Reading a nanobody interface on a glycosyltransferase domain

The surface this nanobody covers is a short, largely hydrophobic helix, with a neighbouring strand and nearby loops, on a Bacteroidota protein containing a glycosyltransferase subfamily 4-like N-terminal domain. Every structure and binding outcome here is computed, and none is measured.

Target sequence: MNILITNIIIDNNSGTEMYVIELAIELKKRGHSVEVFTLNIGKSADLLRSHDINIVNRLKSLKKKPDIIHAHHNIVTALAANYFRNTPIVFFCT

Starting nanobody: EVQLVESGGGLVQAGGSLRLSCAASGFTSGGATMTWYRQAPGKEREWVAAIDDNGQIIYADSVKGRFTISRDNSKNTVYLQMNSLKPEDTAVYYCNVFIFGRIPGGLFYWGQGTQVTVSS

The predicted pose of the binder on its target:
């Protein structure tokens, strides 16, 4: 399954960033195709790349159309949902 | 029956300012993300600025420091203050609302757009 994870904008807190990274790695271990969209790609992206997980800051740079958007009630999810209008959204409360 | 009406567009010289408004009706703004998009002739529609129901705000890099998004919940209206306008800001500006719901993909509504033309 092609999964797009959207991240809240990184402006304050590494805890949220690490949650997204750990989730992406776990989903890839379970055999999914995983990509991450965020507006701010920082040093923590190296962990994603070391697990061959694509992280982008432009939606047109995604390699695959997602089957599902995994969202955390963040504003960038609206951008992704607008770009992939018919892709289902599943979100997690944290 | 959700309606979005943009206003405030026009012709302005480079370096000038405009304030766009997006008046929303037919829903409460709780749970909604309001986004300004723009589309120049022959180009893809691109997002510019967004504000969610918690007051979180994002800006595209091309407008950071020049544009300011704000919301007046008493009027159910979102504003885009555009300062230091450049010819490359010339576009039709659209208001979008995204309401996350139980249906797959959420709900999207668009306004008709308002033209902004920045002359050199």
């Amino acid at each position: 399954m092609n999964i797009l994870i959207t991240n809240i904008i990184i402006d304050n807190n590494s805890g949220t960033e690490m949650y997204v990274i750990e989730l992406a790695i776990e989903l890839k271990k379970r055999g999914h195709s995983v990509e991450v969209f965020t507006l701010n790609i920082g040093k923590s992206a190296d962990l994603l790349r070391s697990h061959d997980i694509n992280i982008v800051n432009r939606l047109k740079s995604l390699k695959k159309k997602p089957d599902i958007i995994h969202a955390h009630h963040n504003i960038v999810t609206a951008l992704a949902a607008n770009y992939f209008r018919n892709t289902p959204i599943v979100f997690f409360c944290t | 029956e959700v309606q979005l009406v943009e206003s405030g567009g026009g012709l302005v010289q480079a370096g000038g300012s405009l304030r766009l408004s997006c008046a929303a009706s037919g829903f409460t703004s709780g749970g909604a993300t309001m986004t300004w998009y723009r589309q120049a002739p022959g180009k893809e529609r691109e997002w510019v600025a967004a504000i969610d129901d918690n007051g979180q705000i994002i800006y595209a890099d091309s407008v950071k420091g020049r544009f300011t998004i704000s919301r007046d919940n008493s009027k159910n209206t979102v504003y885009l203050q555009m300062n230091s306008l450049k010819p490359e800001d010339t576009a039709v500006y659209y208001c979008n609302v995204f309401i996350f719901g139980r249906i797959p993909g959420g709900l999207f509504y668009w306004g008709q757009g308002t033209q902004v033309t920045v002359s050199s």

Numbering runs sequentially along each chain, without an antibody scheme. At the outset, the binder's Thr33, Ala50, Asp52 and Ile58 gather around target Ile75, while its Tyr37 and Asn96 hydrogen-bond to target Asn82. Phe98 and Phe108, in the binder's CDR3 loop, also lie against the helix. Each candidate is made from and compared with the best design so far, called the parent sequence.

The first candidate puts aspartate in place of Asn96, lysine in place of Phe98 and methionine in place of Phe108, and it comes out far behind in the prediction. No reliable pose emerges. Replacing the rings that cover target Ala78, Ala81 and Asn82 while introducing charges plausibly spoils a mostly nonpolar fit.

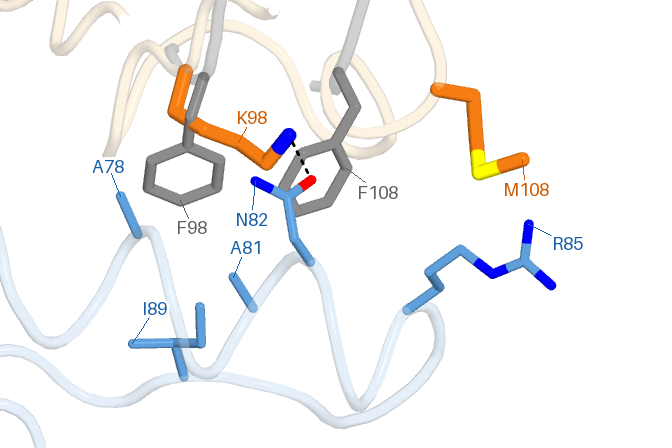
Lys98 and Met108 near target Ala78, Ala81 and Asn82, with old side chains gray, new ones orange and target residues blue. In every panel, a dashed line is a polar contact in that particular model; only those that persist from model to model count as bonds in the text.

With threonine in place of Ala50 and leucine in place of Gly105, the nanobody is much less likely to bind, by the model, which cannot place it confidently. In the parent, Ala50 in CDR2 rests on target Ile75, and Gly105 in CDR3 grazes the region around target Ile89. Either may lack room for more bulk.

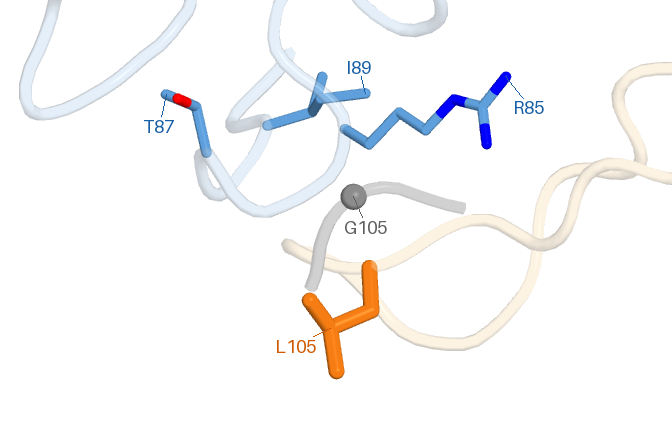
Leucine in place of Gly105, overlaid on the parent's pose near target Arg85, Thr87 and Ile89.

Leucine in place of Phe98, together with proline in place of Phe100, is predicted to diminish binding sharply. The original rings cover target Ala78, Ala81 and Ile89, and without them the pose is uncertain. Leucine is hydrophobic too, but may be a poor substitute for a broad, flat ring.

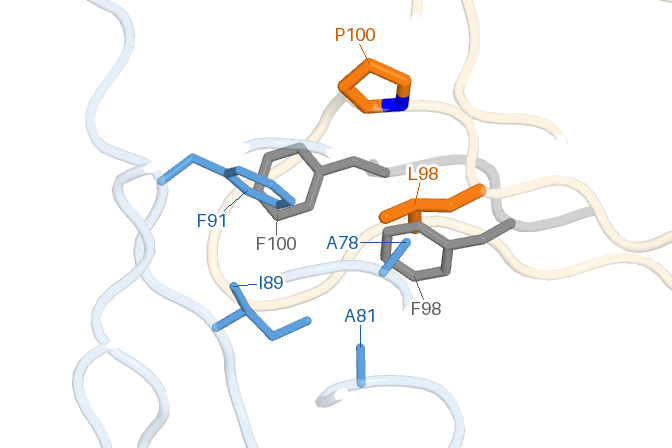
Leu98 and Pro100 with target Ala78, Ala81, Ile89 and Phe91.

Pairing proline in place of Phe100 with asparagine in place of Phe108 leaves the prediction about level, and the parent stays. Position 100 moves from target Ile89 to Phe91, while position 108 trades packing for a hydrogen bond to target Asn82. Since proline is tolerated here, suspicion for the previous result falls on Leu98.

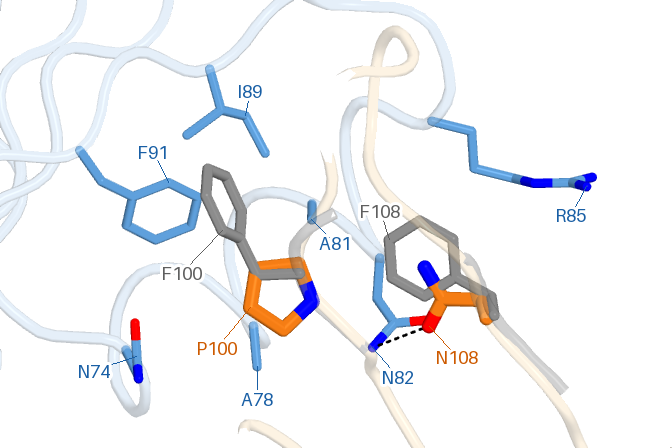
Asn108 and Pro100 with target Asn82, Ile89 and Phe91.

Threonine in place of Pro104 comes out ahead in the prediction. This CDR3 position shifts from target Pro88 to Val90, and binder Ile103 forms a backbone-to-backbone hydrogen bond with target Phe91. Binder Phe100 and Gly101 also reach target His73, although Trp47 leaves target Leu39. Removing proline's constraint probably lets the loop settle along the strand. This becomes the parent sequence.

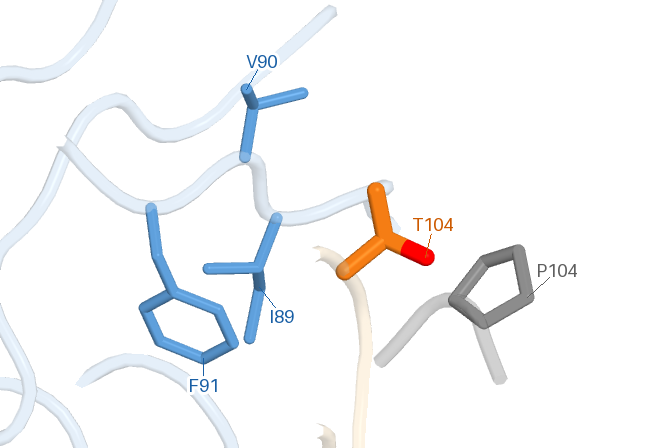
Threonine in place of Pro104 beside target Ile89, Val90 and Phe91, with the old binder overlaid on the new pose.

For threonine in place of Asp52 and asparagine in place of Gly105, the predicted effect is strongly negative, with no dependable pose. Asp52 only brushes target Ile75, but the backbone of Gly105 now hydrogen-bonds to that of target Ile89. Glycine may permit a loop shape that asparagine disturbs.

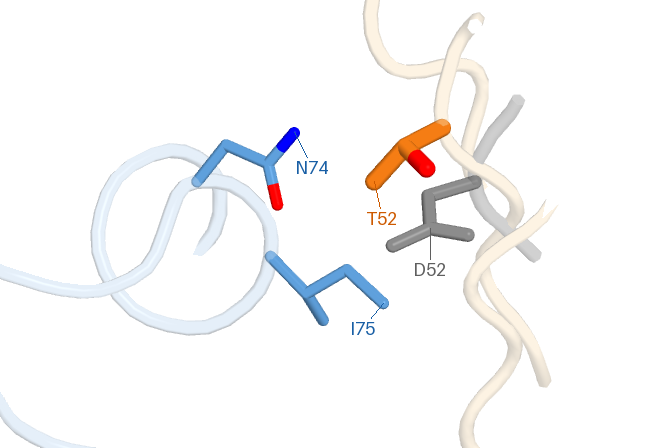
Threonine in place of Asp52 near target Asn74 and Ile75.

Arginine in place of both Phe100 and Ile103 is predicted to boost binding. Phe100 packs against target His73, Asn74, Thr77 and Phe91; Arg100 keeps Phe91 and hydrogen-bonds to Asn74, as suits a long chain with a polar tip. Arg103 preserves the backbone link to Phe91. Binder Gln56 now hydrogen-bonds to His73 as Gly101 lets go, and Phe98 reaches target Ile89. Both arginines carry forward, sharing the credit.

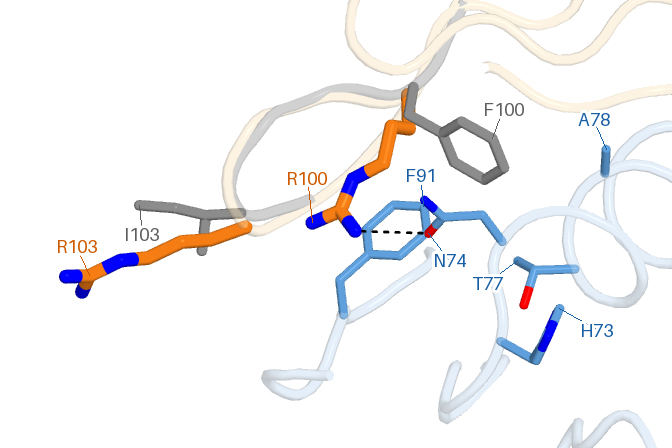
Arg100 and Arg103 with target His73, Asn74, Thr77 and Phe91.

A candidate with tyrosine in place of Thr35, histidine in place of Asp53 and leucine in place of Gln56 falls far behind in the prediction and has no convincing pose. Leucine cannot reproduce the side-chain hydrogen bond to target His73. The other positions, in CDR1 and CDR2, only skim target Leu79 and Asn74, yet rings there could crowd the helix.

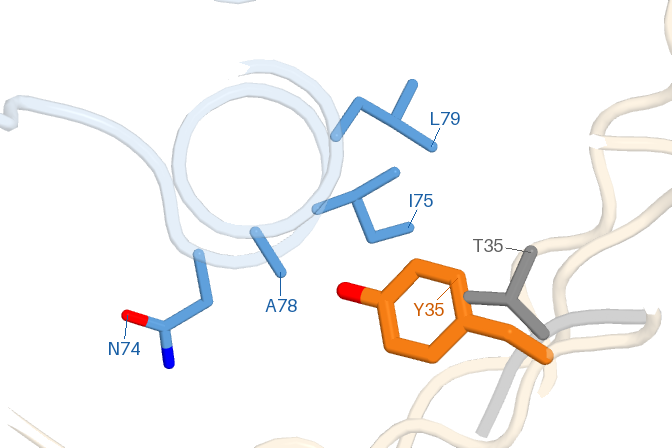
Tyrosine in place of Thr35 near target Ile75, Ala78 and Leu79.

Lysine in place of Arg100 makes binding less likely, by the model. Lysine keeps the charge and the packing on target Phe91, but touches Asn74 without hydrogen-bonding to it. Binder Asn96 regains its bond to target Asn82, which does not compensate. Positive charge alone seems insufficient.

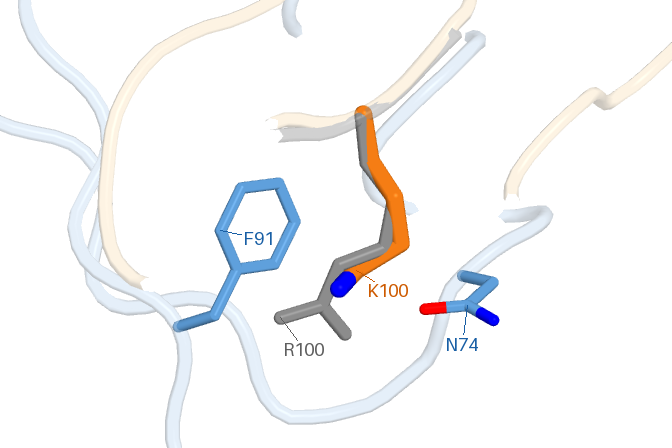
Lysine in place of Arg100 beside target Asn74 and Phe91.

The predicted effect of alanine in place of Thr33 and aspartate in place of Ile57 is negative. The smaller alanine hardly reaches target Ile75 and Ala78, where threonine packs, and position 57 loses its faint touch on Ile75. Binder Phe98 also leaves target Ala81, and Arg100 loses its bond to Asn74, suggesting that the loosening spreads.

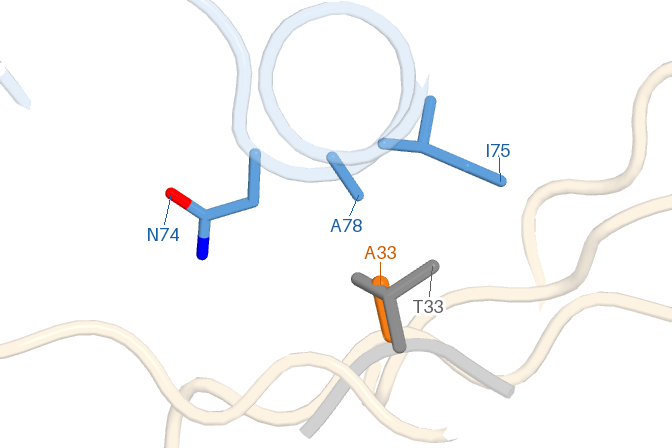
Alanine in place of Thr33 near target Asn74, Ile75 and Ala78.

Asparagine in place of Arg100, combined with serine in place of Gly105, is predicted to diminish binding greatly. Asn100 still hydrogen-bonds to target Asn74 and packs on Phe91. However, the backbone bonds from position 105 to target Ile89 and from Arg103 to Phe91 disappear, as does the packing of Thr104 on target Val90. The loop's weakened hold on the strand is the likely cost.

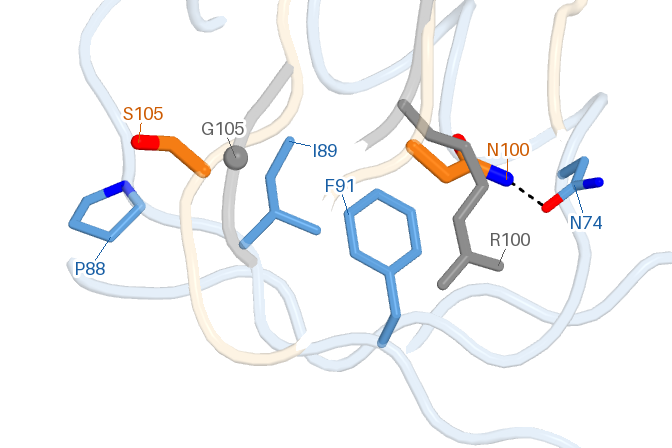
Asn100 and Ser105 with target Asn74, Pro88, Ile89 and Phe91.

With glutamate in place of Gln56, tyrosine in place of Gly106 and asparagine in place of Phe108, the candidate is more likely to bind, by the model. Glu56 keeps the hydrogen bond to target His73 and adds packing on Ile75. Tyr106 covers target Ala81 and Ile89, where glycine has no lasting contact, and Asn108 swaps packing for a hydrogen bond to Asn82.

Elsewhere, binder Asn96 bonds to Asn82 and Arg100 to the backbone of target Cys93. Some contacts go, including the Gly105 backbone bond and the packing of Ala50 on Ile75. The gain cannot be assigned to one substitution, and all three enter the parent sequence.

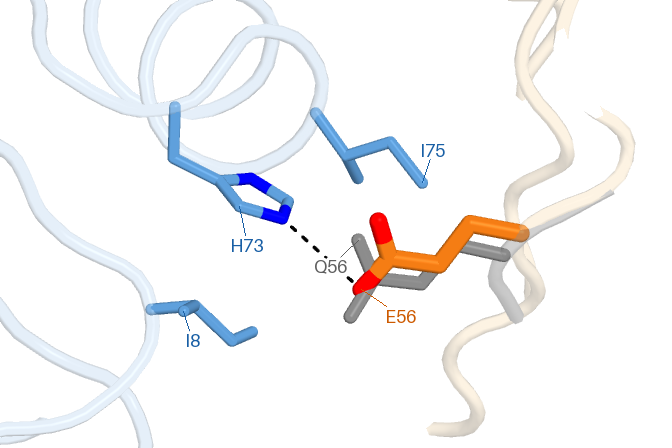
Glutamate in place of Gln56 near target Ile8, His73 and Ile75.

Isoleucine in place of Tyr106 comes out far behind in the prediction. It keeps target Ile89 but trades Ala81 for Phe91, while binder Arg100 and Arg103 lose their hydrogen bonds to the target. Tyrosine's span from helix to strand may help position the whole loop.

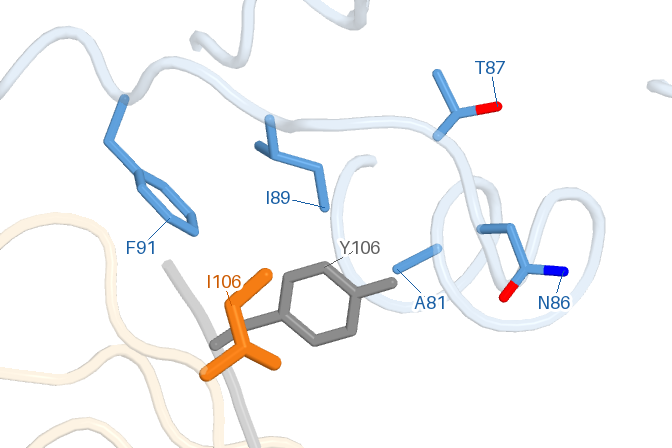
Isoleucine in place of Tyr106 near target Ala81, Ile89 and Phe91.

The model finds binding much less likely with tyrosine in place of Asp52 and asparagine in place of both Phe98 and Gly105, and settles on no trustworthy pose. Phe98 now bridges target Ala78, Ala81, Ile89 and Phe91, a nonpolar patch ill suited to a small amide. Added bulk beside target Ile75 or at the glycine may contribute.

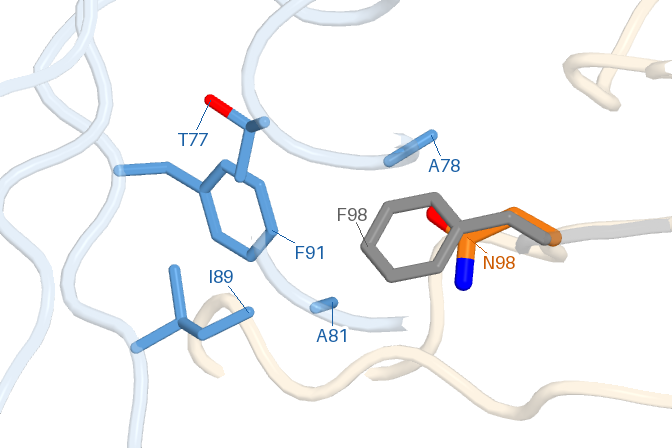
Asparagine in place of Phe98, overlaid on the parent's pose near target Ala78, Ala81, Ile89 and Phe91.

Tyrosine in place of Ile58 has a large negative predicted effect, leaving the pose unresolved. This CDR2 isoleucine nestles against target Leu39 and Ile75. A longer, rigid ring with a hydroxyl probably fits poorly against those aliphatic side chains.

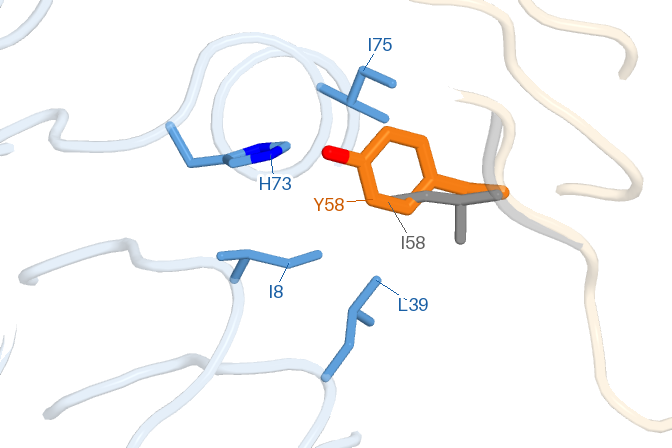
Tyrosine in place of Ile58, overlaid on the parent's pose near target Leu39, His73 and Ile75.

Histidine in place of Thr104 is predicted to diminish binding severely. Both residues make only glancing contact with the strand around target Ile89 and Phe91 in this background. Binder Arg100 loses its bond to target Cys93, but the contacts do not fully explain so large a drop.

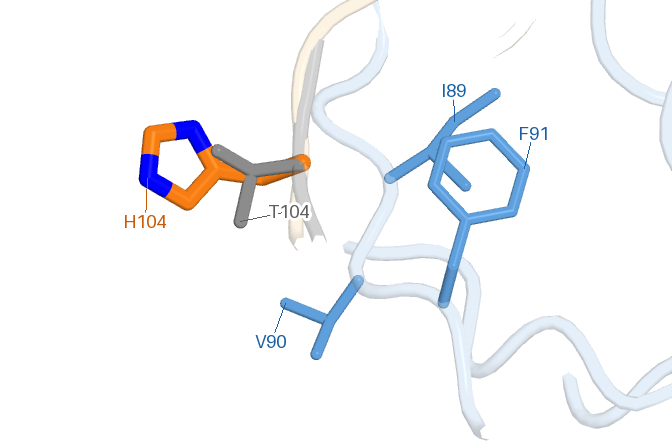
Histidine in place of Thr104 beside target Ile89, Val90 and Phe91.

With isoleucine in place of Arg100, the prediction falls far behind the parent's. Isoleucine packs on target Asn74, Thr77 and Phe91, but its side chain cannot hydrogen-bond to Asn74 or Cys93. Binder Phe98 slips off the strand and Arg103 loses its backbone link, so packing alone appears a poor exchange.

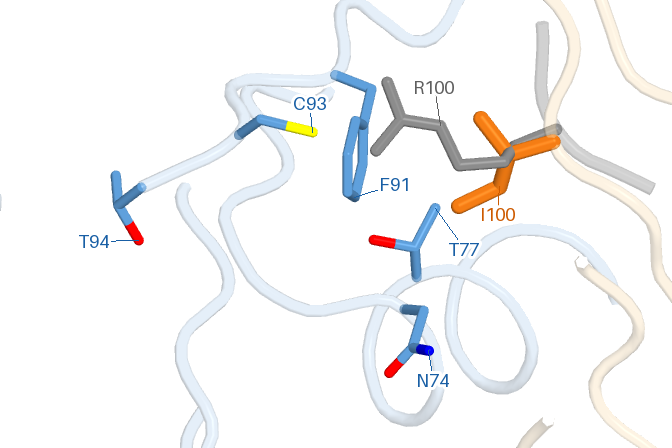
Isoleucine in place of Arg100 near target Asn74, Thr77, Phe91 and Cys93.

Combining proline in place of Arg100, phenylalanine in place of Thr104 and tryptophan in place of Tyr106 makes binding far less likely, by the model. Pro100 keeps only the packing on target Phe91, Trp106 shifts from Ala81 to Phe91, and Phe104 gains Val90. Proline, tolerated earlier, now displaces a hydrogen-bonding arginine, which may be part of the cost.

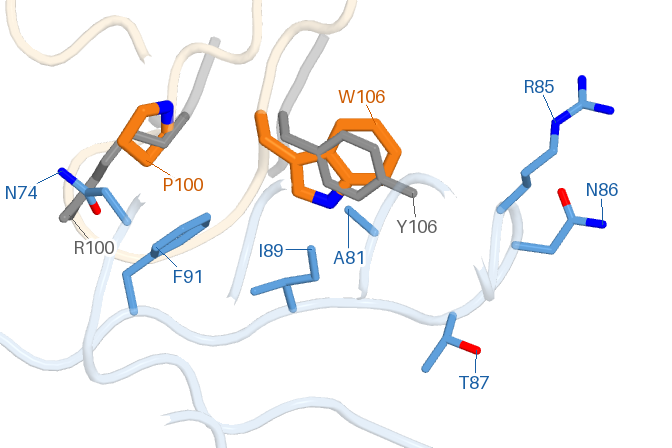
Trp106 and Pro100 with target Asn74, Ala81, Ile89 and Phe91.

For methionine in place of Gly105, the predicted effect is strongly negative. Neither residue has much contact with the target, yet binder Tyr106 moves from target Ala81 to Phe91 and Arg100 loses Cys93. Glycine therefore seems to matter through the shape of the loop.

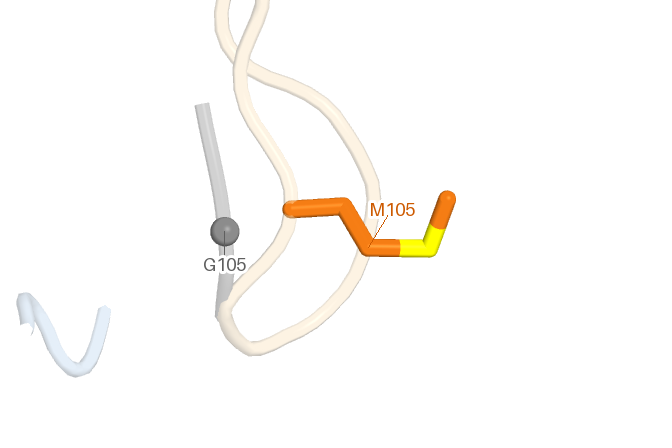
Methionine in place of Gly105, with no target residue close enough to draw.

The best design overall carries Glu56, Arg100, Arg103, Thr104, Tyr106 and Asn108. It comes out far ahead of the starting nanobody in the prediction, with a confidently modelled interface.

Final nanobody: EVQLVESGGGLVQAGGSLRLSCAASGFTSGGATMTWYRQAPGKEREWVAAIDDNGEIIYADSVKGRFTISRDNSKNTVYLQMNSLKPEDTAVYYCNVFIRGRRTGYLNYWGQGTQVTVSS

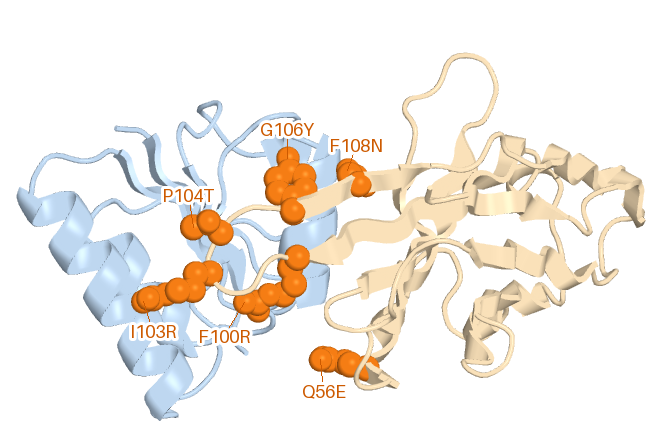
The final complex, with the target pale blue, the binder pale orange and side chains that differ from the start as orange spheres.

The predictions favor a binder that covers the target's nonpolar helix and strand and hydrogen-bonds around their edges. Binder Phe98 and Tyr106 supply rings over target Ala81 and Ile89, while Thr33 and the aliphatic Ile58 fit against Ile75. Arg100 offers the reach and donors for target Asn74 and Cys93, and the backbone at position 103 pairs with Phe91. Polar side chains suit the rest: Glu56 for target His73, and Tyr37, Asn96 and Asn108 for Asn82.

The predictions also favor glycine at binder position 105 and threonine at 104, apparently for loop shape. They argue against enlarging either, putting tyrosine at 58, giving up the ring at 98 or 106, or exchanging Arg100 for a residue that offers only its charge or its packing.